# Design review: an antibody Fv against a MafI family immunity protein

The target is a MafI family immunity protein from Actinomycetes.

Target sequence: MDAVEYTAEIKELLEESLISTPSVAVDVRDLLVAGEFSLAFDTMCSWIYEDELPISSDFYERLVRLSEDLGSHDLITLMHELVTG

Starting antibody Fv, with residues numbered sequentially along each chain: VH: EVQLQESGPSLVKPSQTLSLTCSVTGDSFSKLILSWIRKFPGNKLEYMGYIFGNGYPIYHPSLKSRISITRDTSKNQHYLQLSSVTTEDTATYYCANGAFKYWGEGTLVTVSA VL: DIVLTQSPATLSVTPGDSVSLSCRASQSVDIHLHWYQQKSHESPRLLIKYATTLLSGIPSRFSGSGSGTDFTLSINSVETEDFGMYFCQQRYTHPPTFGGGTKLEIK

Co-folded model of the target and the binder:
């Protein structure tokens, strides 16, 4: 994936997530603008996990695919416990 | 279950650097957020900053010039350094996760000559 | 920074009383207001996240309400184990900030 594709995918995941805290959304978007796609992805996932926000199985599968591209694996395994439905 | 434990010296002299360690046990936290918080005499709590599992730190603006938060994922440890301390930095120091659900026991640090 | 003002500073009650603790924010924090208990010689304990969500293991006599700038922690029928300090915290904007606390003490 290129920079445009990473930015689009991470923004879409952020908007679909239950993250409602404005400071978190700003942090993720600032990292995307800086070209820090792995950091942006990890920041988003960290807050989903820390706040125990539910995710769908489709959302989780998208996280898994993107994590493989970015090389961010350990947290994604833990996030499986948040899957509902 | 997650357990956090602070460690470091209990007495630091003015102008020196306060250095503390937070050790994390339980399930893997290589990607988890760690926060540092302090409680002053008089029961005032102050957030100091946090660090993501990937090593990216965010600091309280008032401390930004004096604070460093780092981590060593191989040891499951996170570190606080606060430089140029004064007696006003005397407090109980806690580490906690990003959502403040898990807290360490706290360690009192006194800054005195 | 968002200032959180807690009142009263001290609340003296008899076990069995019902009480309400106030937290007011200097600007709206929507629902991003959290409540902690800290007993003597203990670490803070998260009671309620997002104004109203009670954490697992916290007795149901605790409840939270409010949004925007005015928030309340309620304790129905205070028990002896409930005495201690109570803090509110916002995580709406950086930096996160805490209120000055309310001490709940035995009358």
């Amino acid at each position: 994936m290129d920079a445009v594709e990473y930015t689009a995918e991470i923004k879409e995941l952020l908007e679909e997530s239950l993250i409602s805290t404005p400071s978190v959304a700003v942090d993720v978007r600032d990292l995307l603008v800086a070209g820090e796609f792995s950091l942006a992805f990890d920041t988003m996932c960290s807050w989903i996990y820390e706040d125990e926000l539910p995710i769908s199985s489709d959302f989780y599968e998208r996280l898994v695919r993107l994590s493989e591209d970015l090389g961010s694996h350990d947290l994604i395994t833990l996030m499986h416990e948040l899957v509902t439905g | 279950e997650v357990q956090l434990q602070e460690s470091g010296p209990s007495l630091v002299k003015p102008s020196q650097t306060l250095s503390l360690t937070c050790s994390v046990t339980g399930d893997s936290f290589s990607k988890l957020i760690l926060s540092w918080i302090r409680k002053f005499p008089g029961n005032k709590l102050e957030y100091m900053g946090y660090i993501f599992g990937n090593g990216y730190p965010i600091y309280h603006p008032s401390l930004k010039s004096r604070i460093s938060i780092t981590r060593d994922t191989s040891k499951n440890q996170h570190y606080l350094q606060l430089s140029s301390v004064t007696t006003e930095d005397t407090a109980t120091y806690y580490c906690a996760n990003g959502a403040f659900k898990y807290w360490g026991e706290g360690t009192l640090v006194t800054v005195s000559a | 920074d968002i200032v959180l003002t807690q009142s009263p500073a001290t609340l003296s009650v008899t076990p069995g009383d019902s009480v309400s603790l106030s937290c007011r924010a200097s600007q709206s924090v929507d629902i991003h207001l959290h409540w902690y208990q800290q007993k003597s010689h203990e670490s803070p304990r998260l009671l309620i996240k997002y104004a109203t969500t009670l954490l697992s293991g916290i007795p149901s006599r605790f409840s939270g309400s409010g949004s925007g700038t005015d928030f309340t922690l309620s304790i129905n029928s205070v028990e002896t184990e409930d005495f201690g300090m109570y803090f509110c915290q916002q995580r709406y904007t950086h930096p996160p900030t805490f209120g000055g606390g309310t001490k709940l003490e035995i009358k």

Every structure here was modelled, and every change in binding was predicted, not measured.

## Trial 1: heavy Ala99Arg

Applied to the current lead, here the starting design, heavy Ala99Arg was predicted to disfavor binding. Residue 99 sits in the third CDR loop of the heavy chain. Ala99 made a backbone hydrogen bond to the target's Glu50 and packed against it. Arg99 lost both and packed on the target's Trp47 and Asp51 instead, while light Tyr50 lost its packing on Asp51. The new packing probably did not repay the lost backbone bond. The lead stayed as it was.

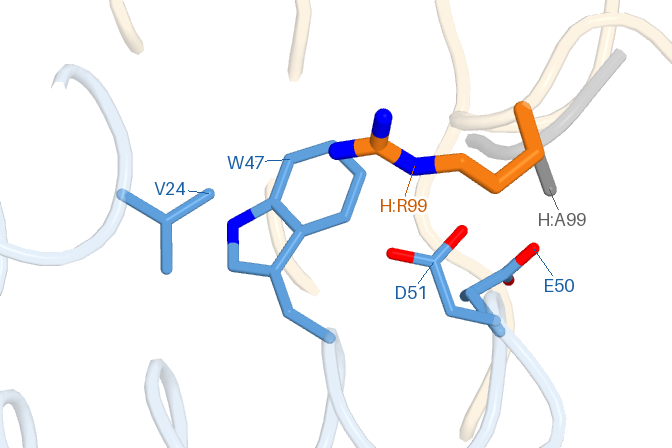
Heavy Ala99Arg, with the old side chain in gray, the new one in orange and the target's Val24, Trp47, Glu50 and Asp51 in blue. These views use one predicted model apiece and draw its polar contacts as dashes; the description keeps to bonds found in a majority of the models.

## Trial 2: heavy Phe52Ser and heavy Tyr56Asp

In this binder, the two swaps together were predicted to reduce binding. Both positions lie in the second heavy CDR. Phe52 had packed on the target's Thr43, Ser46 and Trp47, and Tyr56 on its Leu31 and Leu39. Ser52 made only slight contact with Leu39 and Thr43, and Asp56 only grazed Leu39. Heavy Ile33 also lost its packing on Glu50. Small or charged side chains likely made poor substitutes for aromatic ones here, though the pair does not show which swap cost more. The lead was unchanged.

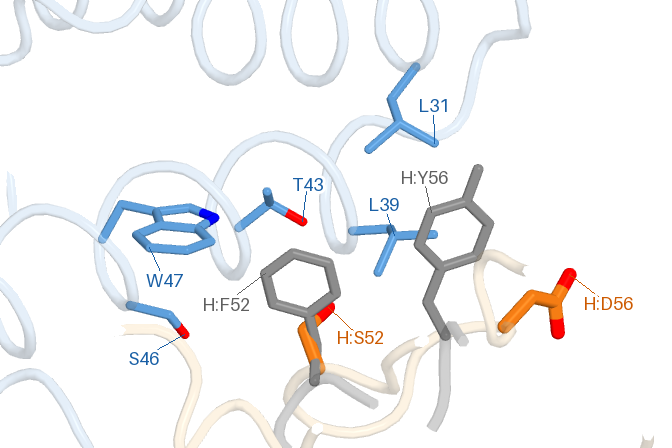
Heavy Phe52Ser and Tyr56Asp beside the target's Leu31, Leu39, Thr43, Ser46 and Trp47.

## Trial 3: light His32Asp

Introducing light His32Asp into the binder was predicted to keep its affinity for the target about the same. In the first light CDR, the His32 side chain hydrogen-bonded to the backbone of the target's Ser20 and to Thr21, and packed on Ser20, Thr21 and Pro22. Asp32 kept only the bond to Thr21. Elsewhere, light Arg91 gained a salt bridge with the target's Asp51, and heavy Phe52 lost its packing on Ser46. The new salt bridge may have offset the losses. The swap was not carried forward.

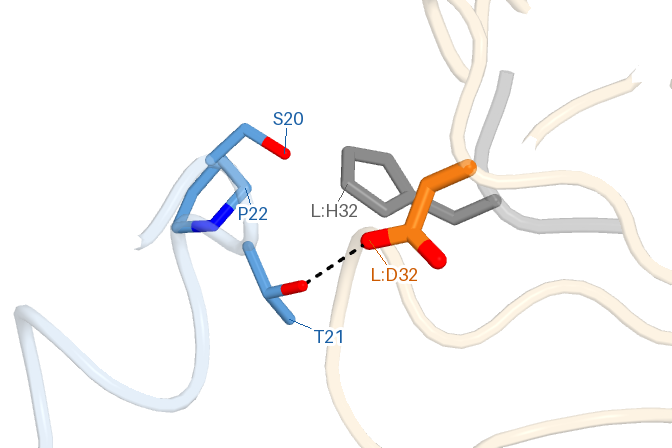
Light His32Asp near the target's Ser20, Thr21 and Pro22.

## Trial 4: light Tyr92Leu

In our computational screen, light Tyr92Leu was predicted to weaken binding by a large margin. Tyr92, in the third light CDR, packed on the target's Pro22 and shared a backbone-to-backbone hydrogen bond with Ser23. With Leu92 the model could not place the residue reliably, so there are no new contacts to compare. Leu is greasy but has no aromatic ring, which may be what Pro22 needs. Tyr92 stayed in the lead.

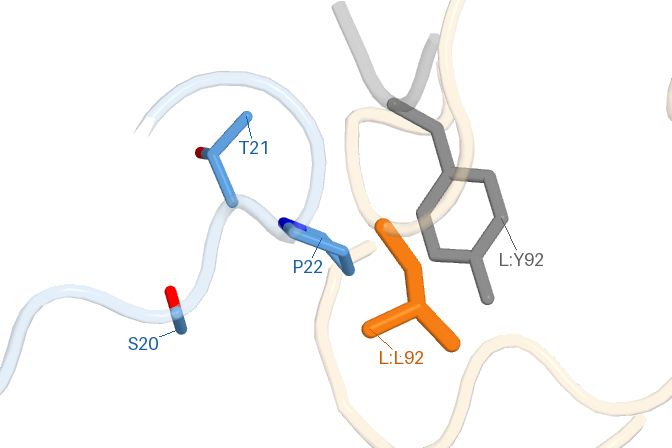
Light Tyr92Leu near the target's Ser20, Thr21 and Pro22.

## Trial 5: heavy Ile33Val

Should the binder carry heavy Ile33Val, its affinity for the target was expected to fall. Ile33, in the first heavy CDR, packed on the target's Ser46, Trp47 and Glu50, and its backbone hydrogen-bonded to Glu50. Val33 kept the backbone bond and the packing on Glu50 but lost Ser46 and Trp47. Val is shorter by one carbon, which probably left that hydrophobic contact unfilled. The lead kept Ile33.

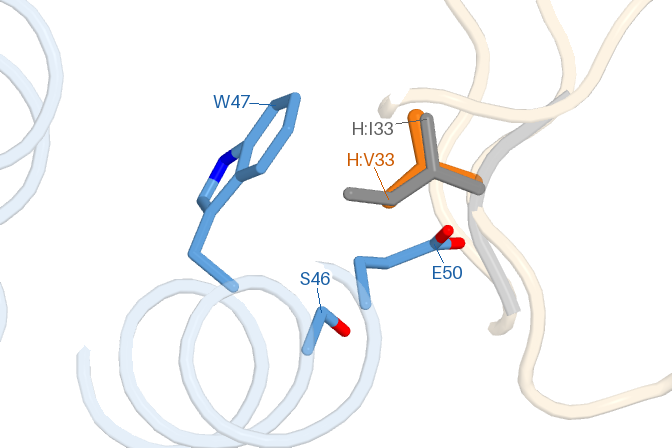
Heavy Ile33Val against the target's Ser46, Trp47 and Glu50.

## Trial 6: light Tyr50His

Light Tyr50His on the binder: predicted binding far down versus the current lead. Tyr50, in the second light CDR, hydrogen-bonded to the target's Asp51 and packed on it. His50 could not be modelled in a dependable position, so the contacts do not show why the loss was so large. His is smaller than Tyr and lacks its hydroxyl, which may have contributed. The lead kept Tyr50.

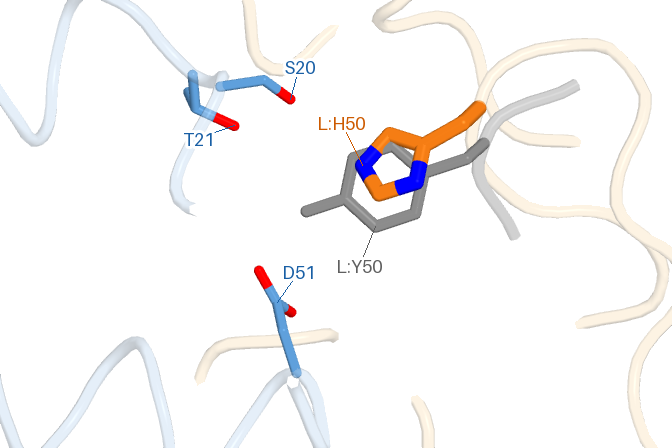
Light Tyr50His near the target's Ser20, Thr21 and Asp51.

## Trial 7: light Arg91Asp

Applied to the current lead, light Arg91Asp was predicted to be roughly neutral for binding. Arg91, in the third light CDR, had only glancing contact with the target's Thr21, Ser23, Trp47 and Asp51. Asp91 made a backbone hydrogen bond to Ser23. Since Arg91 contributed so little contact, there was probably little to lose by reversing its charge. The swap was not adopted.

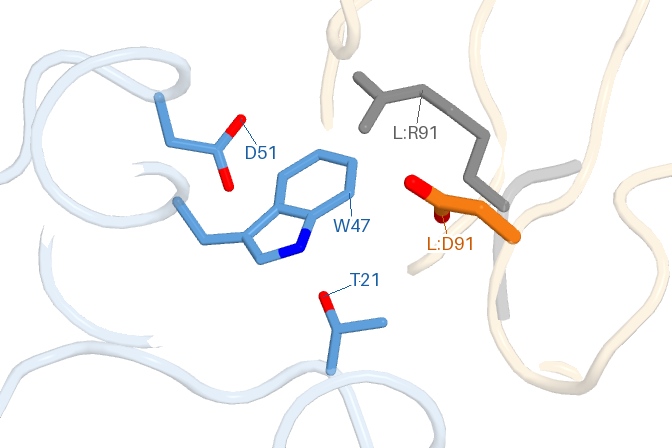
Light Arg91Asp near the target's Thr21, Trp47 and Asp51.

## Trial 8: heavy Leu32Phe

In this binder, heavy Leu32Phe was predicted to leave binding about where it was. Leu32, in the first heavy CDR, packed on the target's Tyr49. Phe32 kept that contact and added packing on Glu50. Both side chains are hydrophobic, so one likely served Tyr49 about as well as the other. The lead kept Leu32.

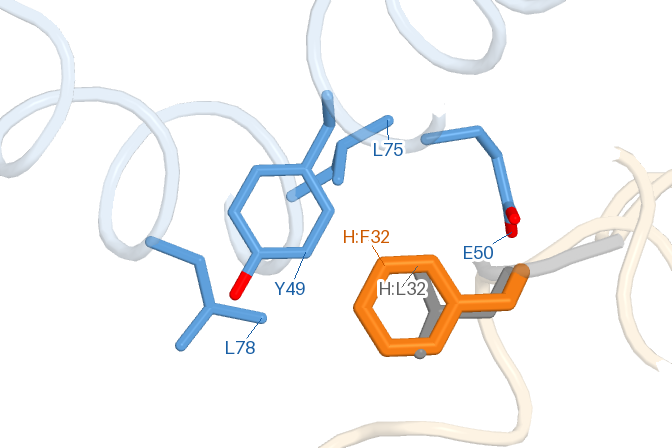
Heavy Leu32Phe near the target's Tyr49, Glu50, Leu75 and Leu78.

## Trial 9: heavy Lys31Leu and heavy Ile33Tyr

Introducing heavy Lys31Leu and Ile33Tyr into the binder together was predicted to lower its affinity for the target sharply. Lys31 had packed on the target's Asp74 and Leu75; Leu31 held no steady contact. Tyr33 still packed on Ser46 and Trp47 but lost both the packing on Glu50 and the backbone bond to it. Heavy Tyr50 and Phe52 also lost their packing on Trp47. Tyr is bulkier than Ile, so crowding is one plausible cause, but the two swaps cannot be separated. Neither was kept.

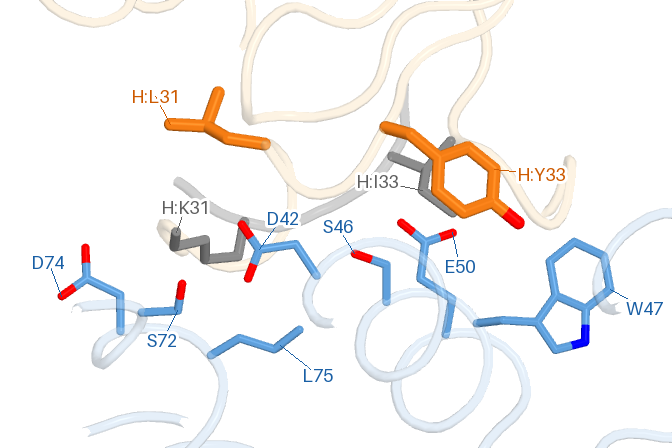
Heavy Lys31Leu and Ile33Tyr with the target's Asp42, Ser46, Trp47, Glu50, Ser72, Asp74 and Leu75.

## Trial 10: heavy Ala99Arg and light Arg91Ser

In our computational screen, this pair was predicted to strengthen binding. This time Arg99 kept the backbone hydrogen bond to the target's Glu50, packed on Trp47, Glu50 and Asp51, and formed a salt bridge with Asp51. Ser91 touched Thr21 and Ser23 only lightly. There were costs: heavy Ile33 lost its backbone bond to Glu50, heavy Lys101 its salt bridge with Glu52, and light His32 its bond to Thr21. Removing the positive charge of Arg91 may have helped Arg99 pair with Asp51, but Arg91Ser was not tested alone. Both swaps entered the current lead.

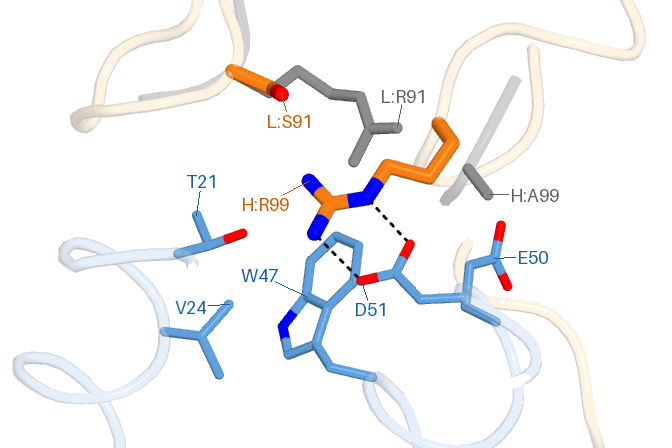
Heavy Ala99Arg and light Arg91Ser around the target's Thr21, Val24, Trp47, Glu50 and Asp51.

## Trial 11: heavy Tyr56Arg

Should the binder carry heavy Tyr56Arg, its affinity for the target was expected to rise. Arg56 kept the packing of Tyr56 on the target's Leu31 and Leu39, and added a salt bridge with Asp27 and a hydrogen bond to Thr43. Heavy Lys31 gained packing on Tyr49 and heavy Asn54 on Asp42, while light Tyr50 lost its bond to Asp51. The likely benefit was a positive charge meeting Asp27 with no loss of hydrophobic contact. Arg56 joined the current lead.

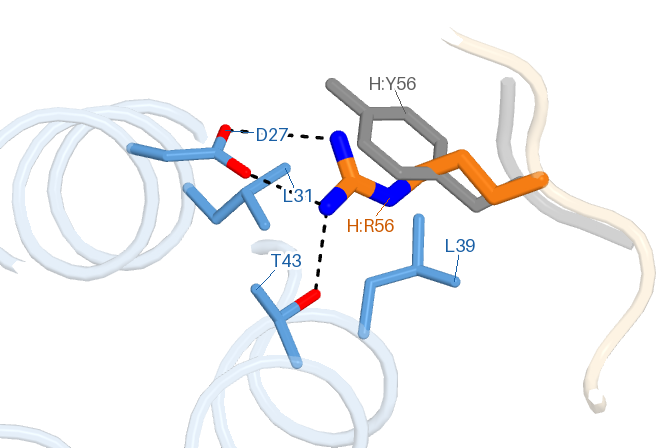
Heavy Tyr56Arg with the target's Asp27, Leu31, Leu39 and Thr43.

## Trial 12: heavy Ile58Asn and heavy Arg99Ile

Heavy Ile58Asn with Arg99Ile on the binder: predicted binding far down versus the current lead. Ile58, in the second heavy CDR, had only brushed the target's Asp27, and Asn58 held no steady contact. Ile99 still packed on Trp47, Glu50 and Asp51, but the hydrogen bonds of Arg99 to Thr21 and Glu50 and its salt bridge with Asp51 were gone. Heavy Lys31 lost its salt bridge with Asp74 and its packing on Tyr49 and Leu78. New bonds from heavy Lys101 to Glu52, light His32 to Thr21 and light Lys49 to Asp51 did not compensate. Losing the charge at 99 probably mattered, though Ile58Asn may have contributed. The lead stood.

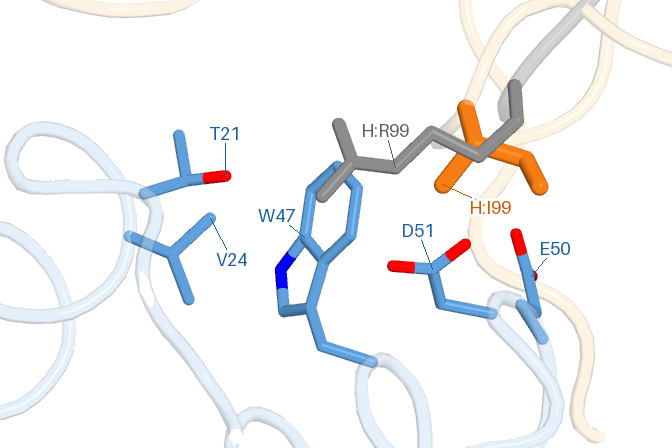
Heavy Arg99Ile near the target's Thr21, Val24, Trp47, Glu50 and Asp51.

## Trial 13: heavy Phe52Tyr and heavy Gly98Trp

Applied to the current lead, these two swaps were predicted to disfavor binding strongly. Phe52 packed on the target's Thr43, Ser46 and Trp47, and Gly98, in the third heavy CDR, made a backbone hydrogen bond to Glu50. Neither Tyr52 nor Trp98 could be placed with confidence, so the contacts do not explain the result. The great bulk of Trp where Gly had been is a reasonable suspect, but the pair leaves the blame open. The lead did not change.

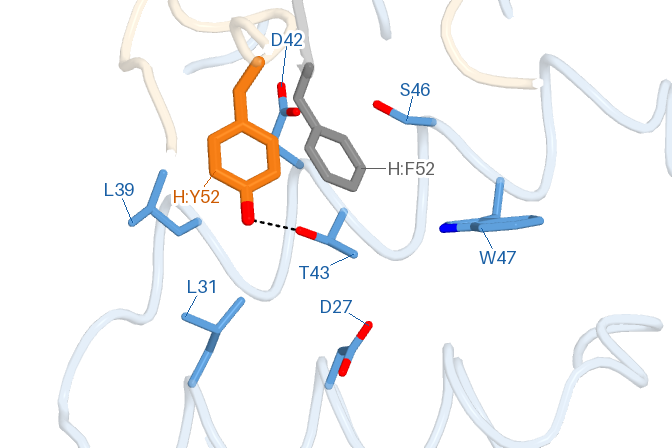
Heavy Phe52Tyr with the target's Asp27, Leu31, Leu39, Asp42, Thr43, Ser46 and Trp47.

## Trial 14: heavy Arg56Lys and heavy Ile58Thr

In this binder, the pair was predicted to reduce binding greatly. Lys56 kept the salt bridge with the target's Asp27 and the packing on Leu31, but lost Leu39 and the hydrogen bond to Thr43. Thr58 lost the slight contact of Ile58 with Asp27. Light Tyr50 regained its bond to Asp51, while heavy Lys31 lost its packing on Tyr49. These changes look too modest to account fully for so large a drop, and the two swaps were not separated. Arg56 and Ile58 stayed.

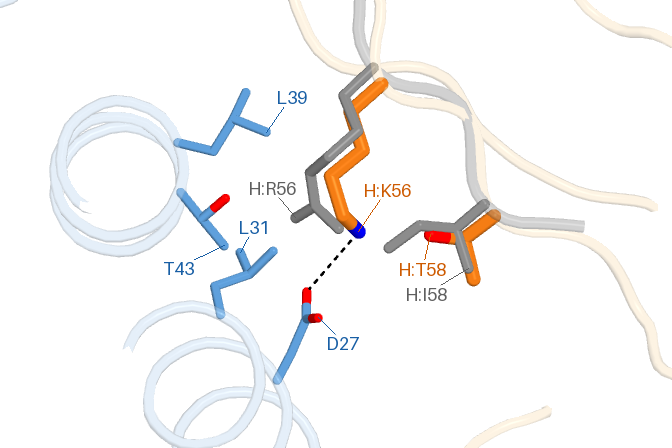
Heavy Arg56Lys and Ile58Thr with the target's Asp27, Leu31, Leu39 and Thr43.

## Trial 15: heavy Lys31Arg

Introducing heavy Lys31Arg into the binder was predicted to raise its affinity for the target. In the current lead, Lys31 formed a salt bridge with the target's Asp74 and packed on Tyr49, Asp74, Leu75 and Leu78. Arg31 formed salt bridges with both Asp42 and Asp74 and still packed on Tyr49, Leu75 and Leu78. Pairing with a second acidic residue likely explains the gain. Arg31 entered the current lead.

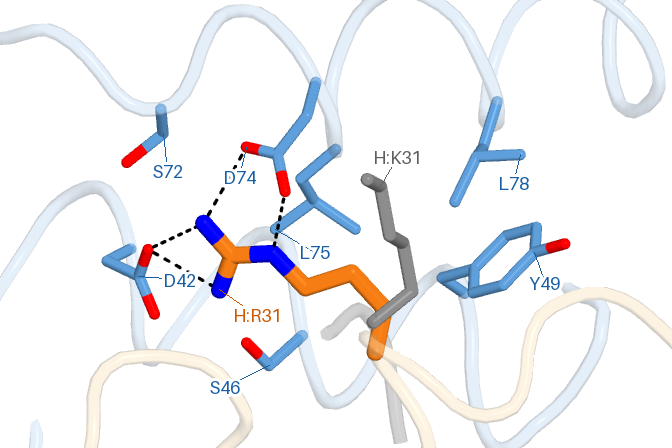
Heavy Lys31Arg with the target's Asp42, Ser46, Tyr49, Ser72, Asp74, Leu75 and Leu78.

## Trial 16: heavy Ile33Gly and light His32Gln

In our computational screen, this pair was predicted to weaken binding severely. Gly33 kept only the backbone bond to the target's Glu50. Gln32 hydrogen-bonded to Ser20 but lost the packing on Ser20, Thr21 and Pro22. The binder also shifted on the target: heavy Tyr50 lost its packing on Trp47, and heavy Arg56 and Asn97 lost their bonds to Thr43 and Glu50, while heavy Arg99 gained packing on Glu50. Gly has no side chain to fill the space left by Ile, a likely part of the loss, though the share of His32Gln is unknown. Neither swap was kept.

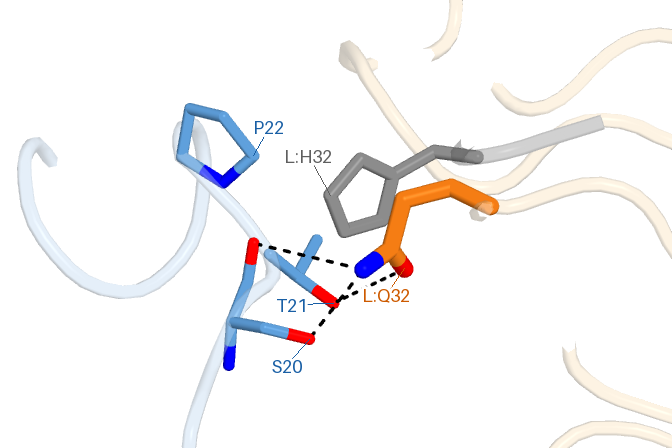
Light His32Gln near the target's Ser20, Thr21 and Pro22.

## The final design

The best design was the lead from trial 15, carrying heavy Lys31Arg, Tyr56Arg and Ala99Arg with light Arg91Ser. It was predicted to bind far better than the starting design.

Final design: VH: EVQLQESGPSLVKPSQTLSLTCSVTGDSFSRLILSWIRKFPGNKLEYMGYIFGNGRPIYHPSLKSRISITRDTSKNQHYLQLSSVTTEDTATYYCANGRFKYWGEGTLVTVSA VL: DIVLTQSPATLSVTPGDSVSLSCRASQSVDIHLHWYQQKSHESPRLLIKYATTLLSGIPSRFSGSGSGTDFTLSINSVETEDFGMYFCQQSYTHPPTFGGGTKLEIK

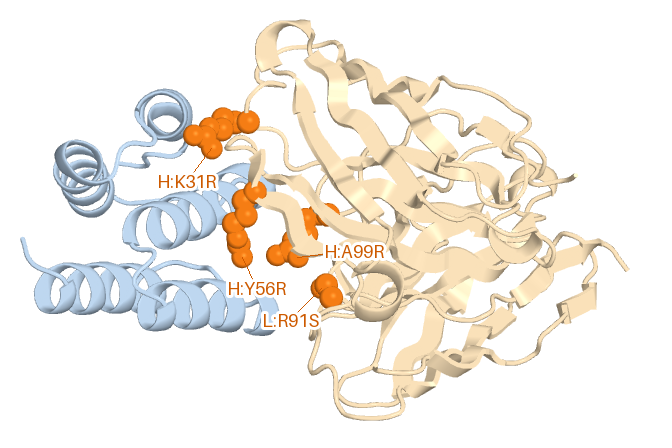
The whole final complex, with the target in pale blue, the binder in pale orange and the side chains that differ from the start as orange spheres.

## What this target wants from a binder

The predictions favor a hydrophobic core ringed by positive charge. At the core, heavy Ile33 and Phe52 pack around the target's Trp47. Even Val was predicted to be worse at 33, and every other replacement at either position came in a losing pair, so both are best left alone.

Around that core, the predictions favor Arg at heavy 31, 56 and 99, facing the target's acidic Asp42 and Asp74, Asp27, and Asp51 respectively. Arg99 comes with a condition: it was predicted to help only alongside light Arg91Ser. Lys at 56 is a doubtful substitute, since it was tried only with Ile58Thr.

On the light chain, Tyr50 and Tyr92 each looked essential, as single swaps there were predicted to be very costly. Light 91 tolerated Asp and heavy 32 tolerated Phe, so these positions offer more freedom. Light 32 accepted Asp, but Gln remains in doubt.

The predictions advise against trimming or enlarging heavy 33, and against losing positive charge at heavy 31 or 99. Bulk at heavy Gly98 and polar swaps at heavy Ile58 also look risky, though those were tested only in pairs.